# Minibinder design review: bacterial Endonuclease V

The target is bacterial Endonuclease V.

Target sequence: MKLVLDVHYRDDDFAKVAGILFQEWESDAVEATLVKTIPQIAPYEPGSFFKRELPCLLELIHDIDHPLETIVIDGFVTLGQDQRPGLGAHLFHQLNEQIPVIGVAKSRFANTPDETRIYRGESQNPLYVTSLGISLSEAKCKITTMHGAFRFPTLLKRVDQICRADDEITET

Starting minibinder: SLLETANDLASYAEKLTGDERIENIIDGLEGGNAIKELEELKKILEKDPKRYREAIKHAEKLIEQFKKAQQ

Co-folded model of the target and the binder:
């Protein structure tokens, strides 16, 4: 089973984390959708945003009863040419290096290597792929083959939409 | 570095606001226009200053640090 994850922050105190479980890279078929609200998130630390997001991802992952083959996140596994640990590297290490992690980012980080780039559909704007536990070549291949005719894979767009979905009480 | 801290804040702000314009801000940070891009980030955040108070404070601090570094 493969997992795509994303987080949306409601405000400084609350986050909504979403995950989609799916079986085949090329498919848009959803096996399960998971959503969790995290009511007490870590403070934002400048330069260390991963400290806020990582616990949110772990909360959702710990609720999953299925064996995970690969986890896909919105962001970087490694940062820059020096391959400094990003969100995905911290996640990989927290899961005892047992589950490959692929990061898909929309934008460059400082000194992002050119080899991270993939192009999907008709888009002239690349996505940036990083990974641990799976080769970069294989990770790029998997993300390139994911369902959809656009820059962003269907399931990555869907998980983003789910975590951004407005479930708020408007007023009391 | 300041550039990496700015990238980090912009990534957080994207996940906080959902504003697609932040993607362009992140791309522009490497282009040597960090102060300009951080001012644009601040404008986006200031659409809801109560909700985004923490992020606005950090953007302001980064702008000051970049200005200082250019002197």
């Amino acid at each position: 089973m493969k997992l795509v994850l994303d987080v949306h922050y409601r405000d400084d105190d609350f986050a909504k984390v979403a995950g989609i479980l799916f079986q085949e890279w090329e498919s848009d078929a959803v096996e399960a959708t998971l959503v969790k609200t995290i009511p007490q998130i870590a403070p934002y630390e400048p330069g260390s945003f991963f400290k806020r997001e990582l616990p949110c991802l772990l909360e959702l992952i710990h609720d999953i009863d299925h064996p995970l083959e690969t986890i896909v996140i919105d962001g970087f596994v490694t940062l820059g040419q020096d391959q400094r640990p990003g969100l995905g590297a911290h996640l990989f290490h927290q899961l005892n290096e047992q589950i490959p992690v692929i990061g898909v980012a929309k934008s460059r980080f400082a000194n992002t290597p050119d080899e991270t780039r993939i192009y999907r559909g008709e888009s002239q704007n690349p996505l940036y792929v990083t990974s641990l536990g799976i080769s970069l070549s294989e990770a790029k291949c998997k993300i390139t083959t994911m369902h959809g005719a656009f820059r962003f894979p269907t399931l990555l767009k869907r998980v983003d939409q789910i975590c951004r979905a407005d479930d708020e009480i408007t007023e009391t | 570095s300041l550039l990496e801290t700015a990238n980090d804040l912009a990534s957080y702000a994207e996940k906080l606001t959902g504003d697609e314009r932040i993607e362009n801000i992140i791309d522009g940070l490497e282009g040597g226009n960090a102060i300009k891009e951080l001012e644009e980030l601040k404008k986006i955040l200031e659409k809801d200053p109560k909700r985004y108070r923490e992020a606005i404070k950090h953007a302001e601090k980064l702008i000051e640090q970049f200005k200082k570094a250019q002197q």

All structures and changes in binding described here are computational predictions, and none has been confirmed by measurement.

## Round 1: Tyr12Gly/Asp27Ala

Tyr12Gly/Asp27Ala ranks worse than the starting design, which remains the current lead. Binder Tyr12, in helix 1, lies against target Tyr9, Tyr44, Phe49 and Arg52 and hydrogen-bonds to that arginine. Binder Asp27, in helix 2, only grazes target Ser107 and Arg108. The variant cannot be placed reliably on the target. Losing the tyrosine is the likelier cause, though the edits are not separated.

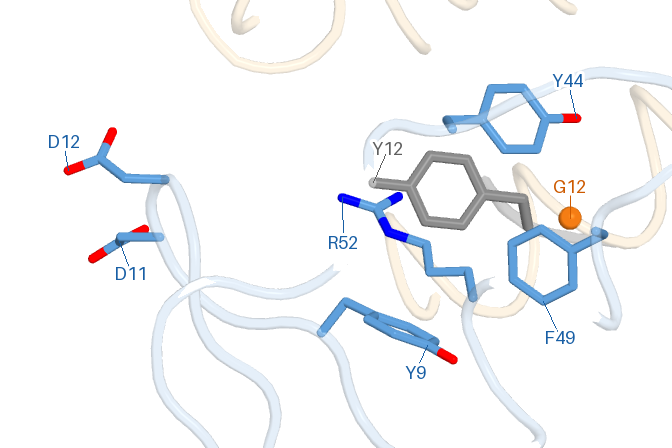
Tyr12Gly near target Tyr9, Tyr44, Phe49 and Arg52, with the old side chain gray, the new one orange and target residues blue. Each close-up shows one of several predicted models, with close polar atoms joined by dashes; the description keeps to bonds found in a majority of the models.

## Round 2: His58Val

His58Val leaves the ranking about the same and is not kept. In binder helix 4, valine rests on target Tyr44 and Pro46 just as histidine does, suggesting that nonpolar contact is enough here. Elsewhere, binder Glu14 loses its salt bridge to target Arg164 without evident cost.

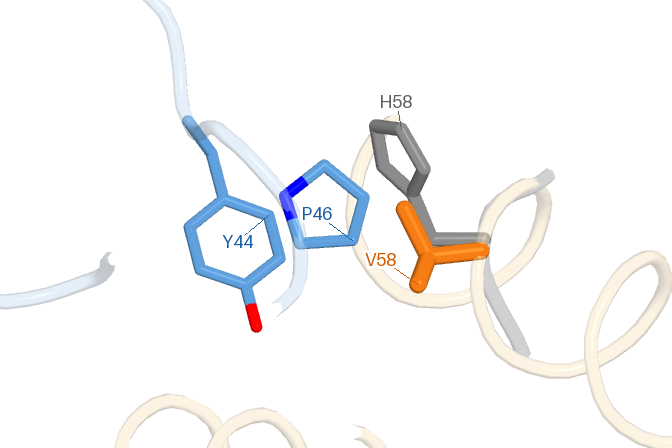
His58Val beside target Tyr44 and Pro46.

## Round 3: Lys15Tyr

With Lys15Tyr, the design is expected to be a much weaker binder, and the edit is dropped. Binder Lys15 reaches from helix 1 into an acidic site, forming salt bridges with target Asp6 and Glu53 and a hydrogen bond to the backbone of Asp74, while lying along Tyr9 and Phe49. The variant has no dependable binding mode. A rigid, neutral ring probably cannot replace a flexible, positively charged side chain among these carboxylates.

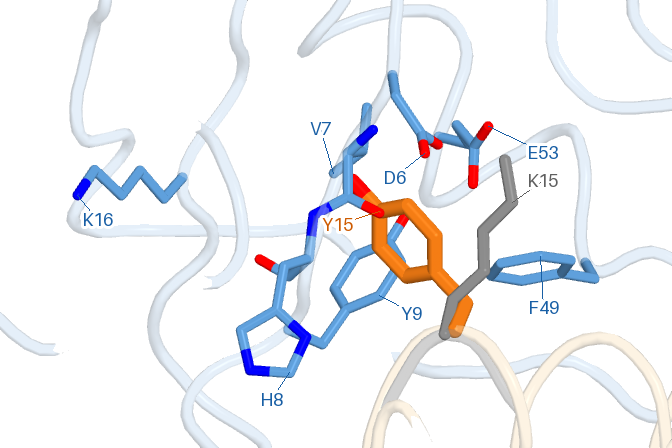
Lys15Tyr, laid onto the earlier design's pose, near target Asp6, Tyr9, Phe49 and Glu53.

## Round 4: Tyr12Asn

Tyr12Asn ranks worse, so the current lead stands. The binder's placement again becomes uncertain, this time from an edit at position 12 alone. Asparagine can form hydrogen bonds, but probably lacks the reach and surface that tyrosine offers to target Tyr44, Phe49 and Arg52.

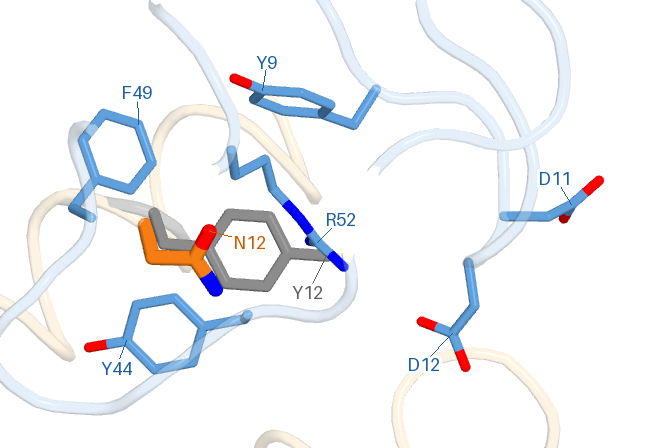
Tyr12Asn near target Tyr9, Tyr44, Phe49 and Arg52.

## Round 5: Asn7Phe/Glu30Asp

Asn7Phe/Glu30Asp ranks better and becomes the current lead. In helix 1, binder Asn7 touches target Phe109 and hydrogen-bonds to the backbone of Ala110. Phenylalanine gives up that bond but spreads across Arg108, Phe109 and Ala110. In helix 2, the shorter Asp30 keeps the salt bridge to target Arg108 while losing the glutamate's hydrogen bonds to the Ala110 and Asn111 backbone.

Binder Ile26 also gains contact with target Arg108, and binder Leu3 leaves Ala110. Broader coverage of this loop by the ring is a plausible benefit, but this round cannot credit either edit alone.

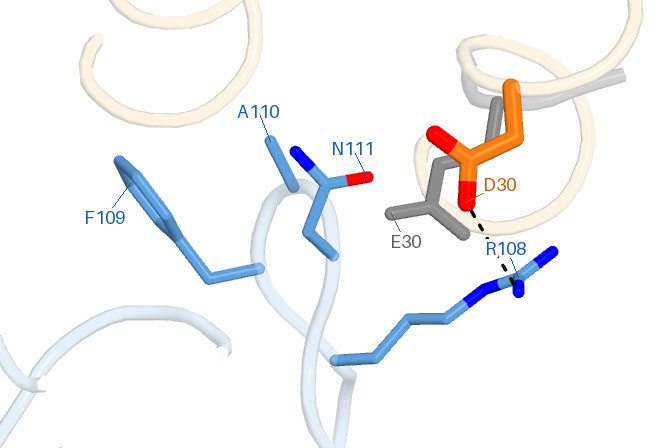
Glu30Asp beside target Arg108, Phe109, Ala110 and Asn111.

## Round 6: Tyr52Phe/Ala55Arg

The pair Tyr52Phe/Ala55Arg ranks far worse than the current lead and is discarded. Both original residues sit in binder helix 4 and only brush target Asp11, yet the variant has no reliable docked position. Such faint contacts do not explain the loss. A long arginine might crowd the interface or disturb the binder's fold, but either edit could be responsible.

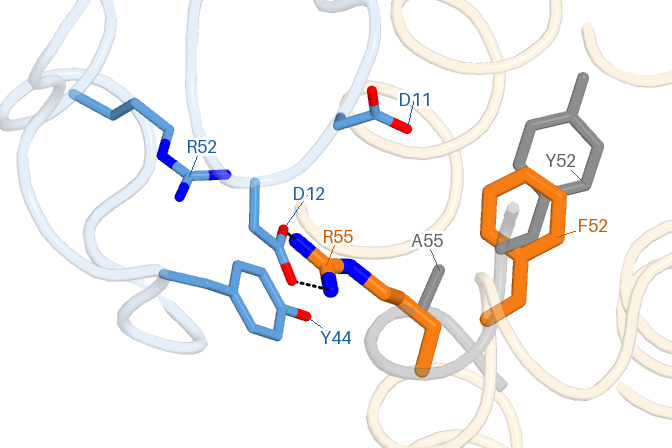
Tyr52Phe/Ala55Arg near target Asp11, Asp12, Tyr44 and Arg52.

## Round 7: Ser11Arg

Ser11Arg makes no appreciable difference to the ranking and is not adopted. Binder Ser11, in helix 1, hardly reaches target Phe49. Arginine lies against that ring, forms a salt bridge with Asp74 and hydrogen-bonds to its backbone. Meanwhile binder Lys15 loses some contact with target Glu53. The added interactions suit an acidic site but bring no net predicted gain in this design.

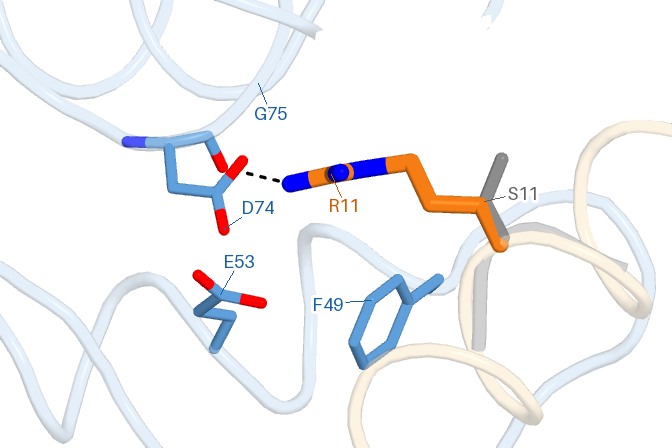
Ser11Arg near target Phe49, Glu53, Asp74 and Gly75.

## Round 8: Ile26Ser

Ile26Ser is expected to give a stronger binder, and the variant takes over as the current lead. Binder Ile26, in helix 2, presses against target Ser107 and Arg108, whereas serine scarcely meets them. Elsewhere, binder Tyr12 gains a hydrogen bond to target Asp12. The local contacts do not explain the improvement, although removing a greasy, branched group from beside a polar loop may let the binder seat more comfortably.

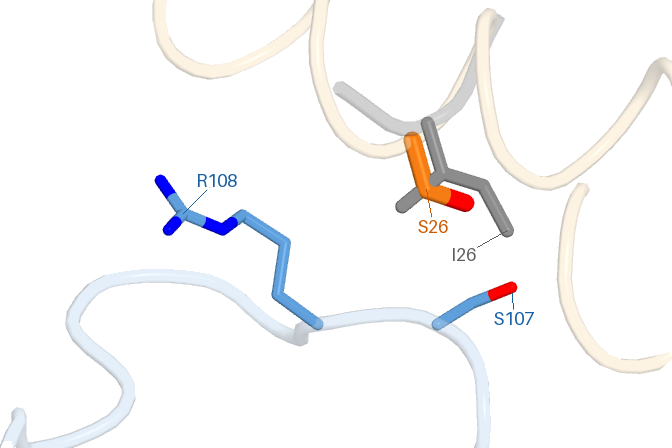
Ile26Ser beside target Ser107 and Arg108.

## Round 9: Glu23Gln

The ranking holds about steady with Glu23Gln, and the current lead keeps its glutamate. This helix 2 residue touches target Lys106 in both forms, and its salt bridge to Arg151 becomes a hydrogen bond. A neutral polar partner appears to serve that arginine about as well as a charged one.

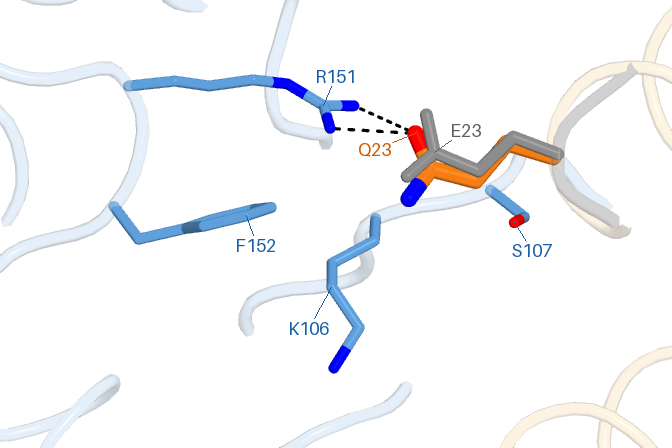
Glu23Gln near target Lys106, Ser107, Arg151 and Phe152.

## Round 10: Phe7Thr

Phe7Thr ranks worse, and phenylalanine stays. Binder Thr7 reaches only target Phe109, giving up Arg108 and Ala110. Binder Leu3 returns to Ala110 and binder Asp27 hydrogen-bonds to the Arg108 backbone, but these evidently do not compensate. This single edit supports the inference that the ring's coverage of the loop matters.

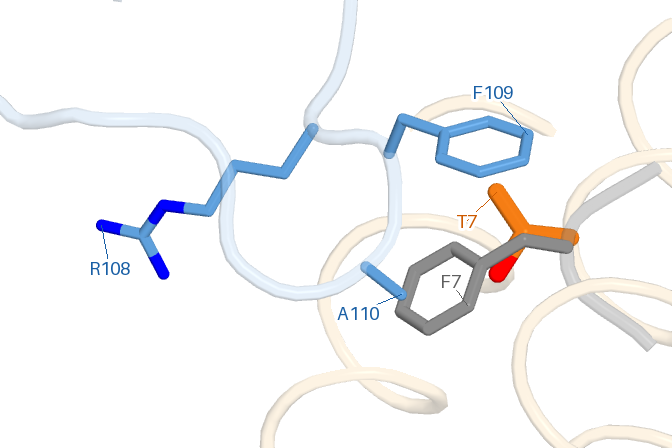
Phe7Thr beside target Arg108, Phe109 and Ala110.

## Round 11: Ser11Arg

Ser11Arg, now made in the design carrying Ser26, ranks better and becomes the current lead. Binder Arg11 again lies on target Phe49 and hydrogen-bonds to the Asp74 backbone, but its salt bridge now goes to Glu53, which binder Lys15 relinquishes. Binder Asp8 gains contact with target Tyr44, while binder Tyr12 leaves target Arg52.

The only sequence difference from the round 7 variant is at position 26. The arginine's value therefore seems to depend on the rest of the binder, perhaps through a small shift in seating.

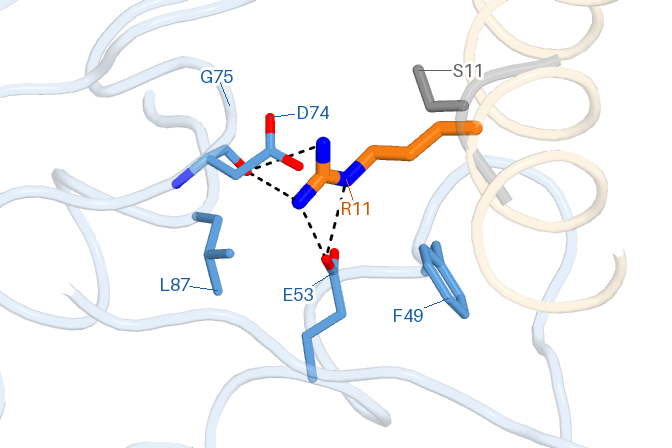
Ser11Arg near target Phe49, Glu53, Asp74 and Leu87.

## Round 12: Asp30Glu

Restoring glutamate with Asp30Glu gives a design that ranks about level with the current lead, so aspartate is retained. Binder Glu30 exchanges the salt bridge to target Arg108 for simple contact with it and a hydrogen bond to the Asn111 backbone. Either acid seems acceptable, which points to Phe7 as the more useful edit of round 5.

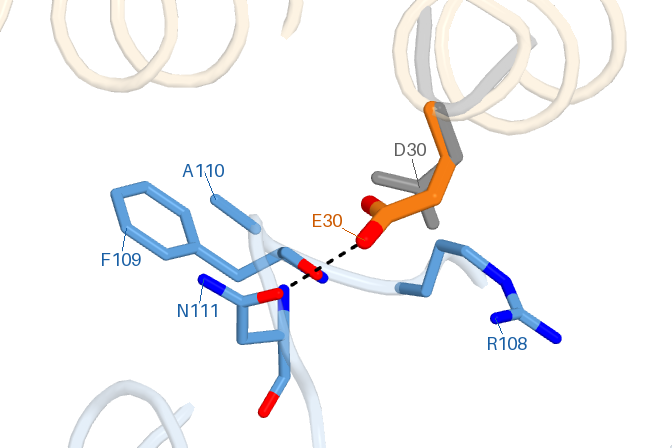
Asp30Glu beside target Arg108, Phe109, Ala110 and Asn111.

## Round 13: Arg11His/Asp27His

Arg11His/Asp27His is expected to bind about as strongly as the current lead and is not carried forward. Binder His11 keeps contact with target Phe49 but loses the bonds to Glu53 and Asp74, and binder Lys15 recovers its salt bridge to Glu53. Binder His27 settles against target Arg108, which aspartate only skims. These gains may offset the losses, so the pair does not show that histidine alone can replace Arg11.

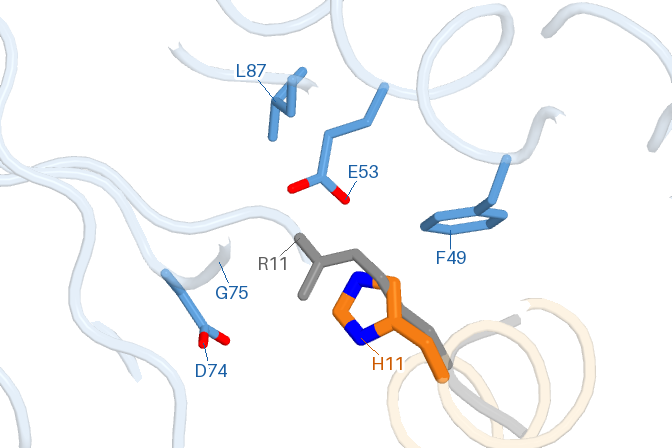
Arg11His near target Phe49, Glu53, Asp74 and Leu87.

## Round 14: Phe7Trp/Asp8Thr

A weaker binder is expected from Phe7Trp/Asp8Thr, and neither edit is kept. Binder Trp7 covers target Phe109 and Ala110 but misses Arg108. Next to it in helix 1, Asp8 hydrogen-bonds to target Tyr44 and to the backbone of Gly47, Ser48 and Phe49, a loop arrangement well suited to a carboxylate. Threonine still touches Gly47 and Phe49 but makes none of those bonds. Their loss is a plausible cause, though tryptophan may contribute.

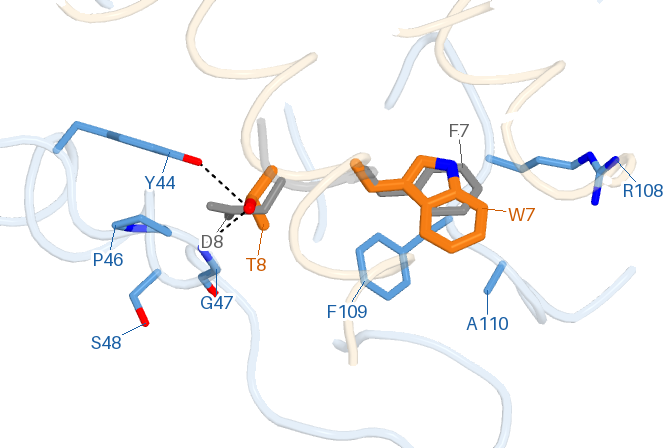
Phe7Trp/Asp8Thr near target Tyr44, Gly47, Ser48, Arg108, Phe109 and Ala110.

## Round 15: Phe7Met/Glu54Ala

Phe7Met/Glu54Ala ranks far worse, leaving the current lead unchanged. Binder Met7, like tryptophan, reaches target Phe109 and Ala110 but not Arg108. In helix 4, binder Glu54 rests against target Asp12, and alanine nearly loses that contact. Binder Tyr12 returns to target Arg52, while binder Asp8 loses some contact with Tyr44. Both edits reduce local contact, but neither can be blamed alone, and the changes look modest for so large a drop.

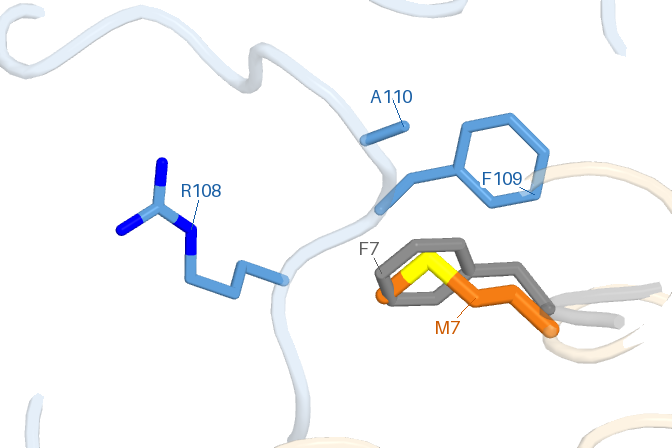
Phe7Met beside target Arg108, Phe109 and Ala110.

## Round 16: Tyr12Phe

Tyr12Phe is expected to make a far weaker binder and is set aside. The binder's ring still meets target Tyr44 and Phe49, and now Arg52, but without a hydroxyl it cannot hydrogen-bond to target Asp12. Elsewhere, binder Glu14 loses its salt bridge to target Arg164, and binder Lys15 loses a backbone hydrogen bond with Tyr9. New bonds from binder Glu54 to target Tyr44 and Arg52 do not rescue it. Together with the glycine and asparagine variants, this suggests that position 12 needs both the ring and the hydroxyl at its tip.

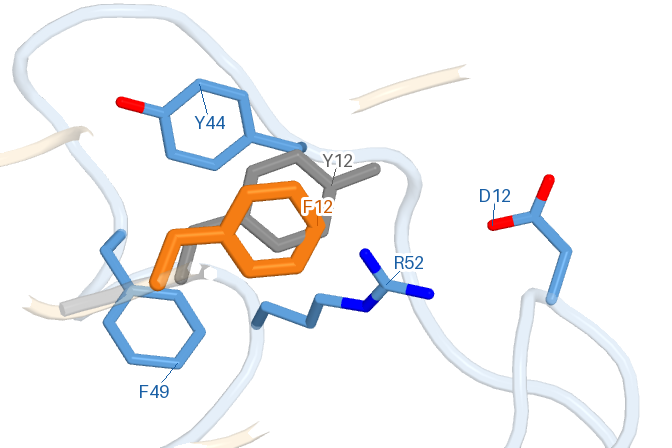
Tyr12Phe near target Asp12, Tyr44, Phe49 and Arg52.

## Round 17: Glu54Phe

With Glu54Phe the ranking is essentially unchanged, and the current lead stays. Binder Phe54 leans on target Asp12 as glutamate does. A negative charge therefore seems unnecessary here, although whether side-chain size matters remains open.

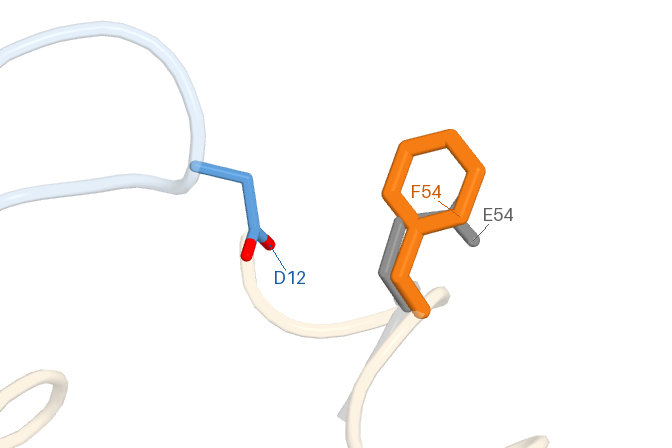
Glu54Phe beside target Asp12.

## The final design

The best design is the round 11 variant, carrying Asn7Phe/Ser11Arg/Ile26Ser/Glu30Asp. It ranks far better than the starting design, and its interface is predicted with confidence.

Final sequence: SLLETAFDLARYAEKLTGDERIENISDGLDGGNAIKELEELKKILEKDPKRYREAIKHAEKLIEQFKKAQQ

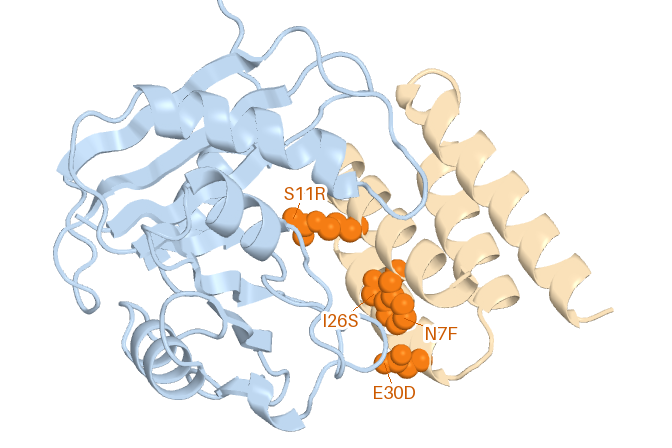
The final complex, with the target pale blue, the binder pale orange and side chains that differ from the start as orange spheres.

## What this target wants from a binder

The predictions favor an interface carried by binder helix 1. Position 15 suits lysine, whose charge pairs with target Asp6 and Asp74 in the final design. Position 12 suits tyrosine, with its ring against target Tyr44 and Phe49 and its hydroxyl available to Asp12 or Arg52. At position 7, phenylalanine is the only residue tried that spans target Arg108 through Ala110. Binder Asp8 appears worth preserving for its hydrogen bonds to the target's Gly47–Phe49 backbone, though it is never edited alone. Arginine at position 11 complements target Glu53 and Asp74, with a predicted benefit seen only alongside Ser26.

Binder helices 2 and 4 allow more variety. Serine is favored over isoleucine at position 26, while the predictions accept glutamate or glutamine at 23, either acid at 30, glutamate or phenylalanine at 54, and histidine or valine at 58.

The predictions argue against replacing binder Lys15 with a neutral aromatic, stripping the ring or hydroxyl from Tyr12, or shrinking Phe7 to threonine. They also disfavor Phe7Trp/Asp8Thr, Phe7Met/Glu54Ala and Tyr52Phe/Ala55Arg as pairs, the last showing that even residues with little direct contact may not be free to change.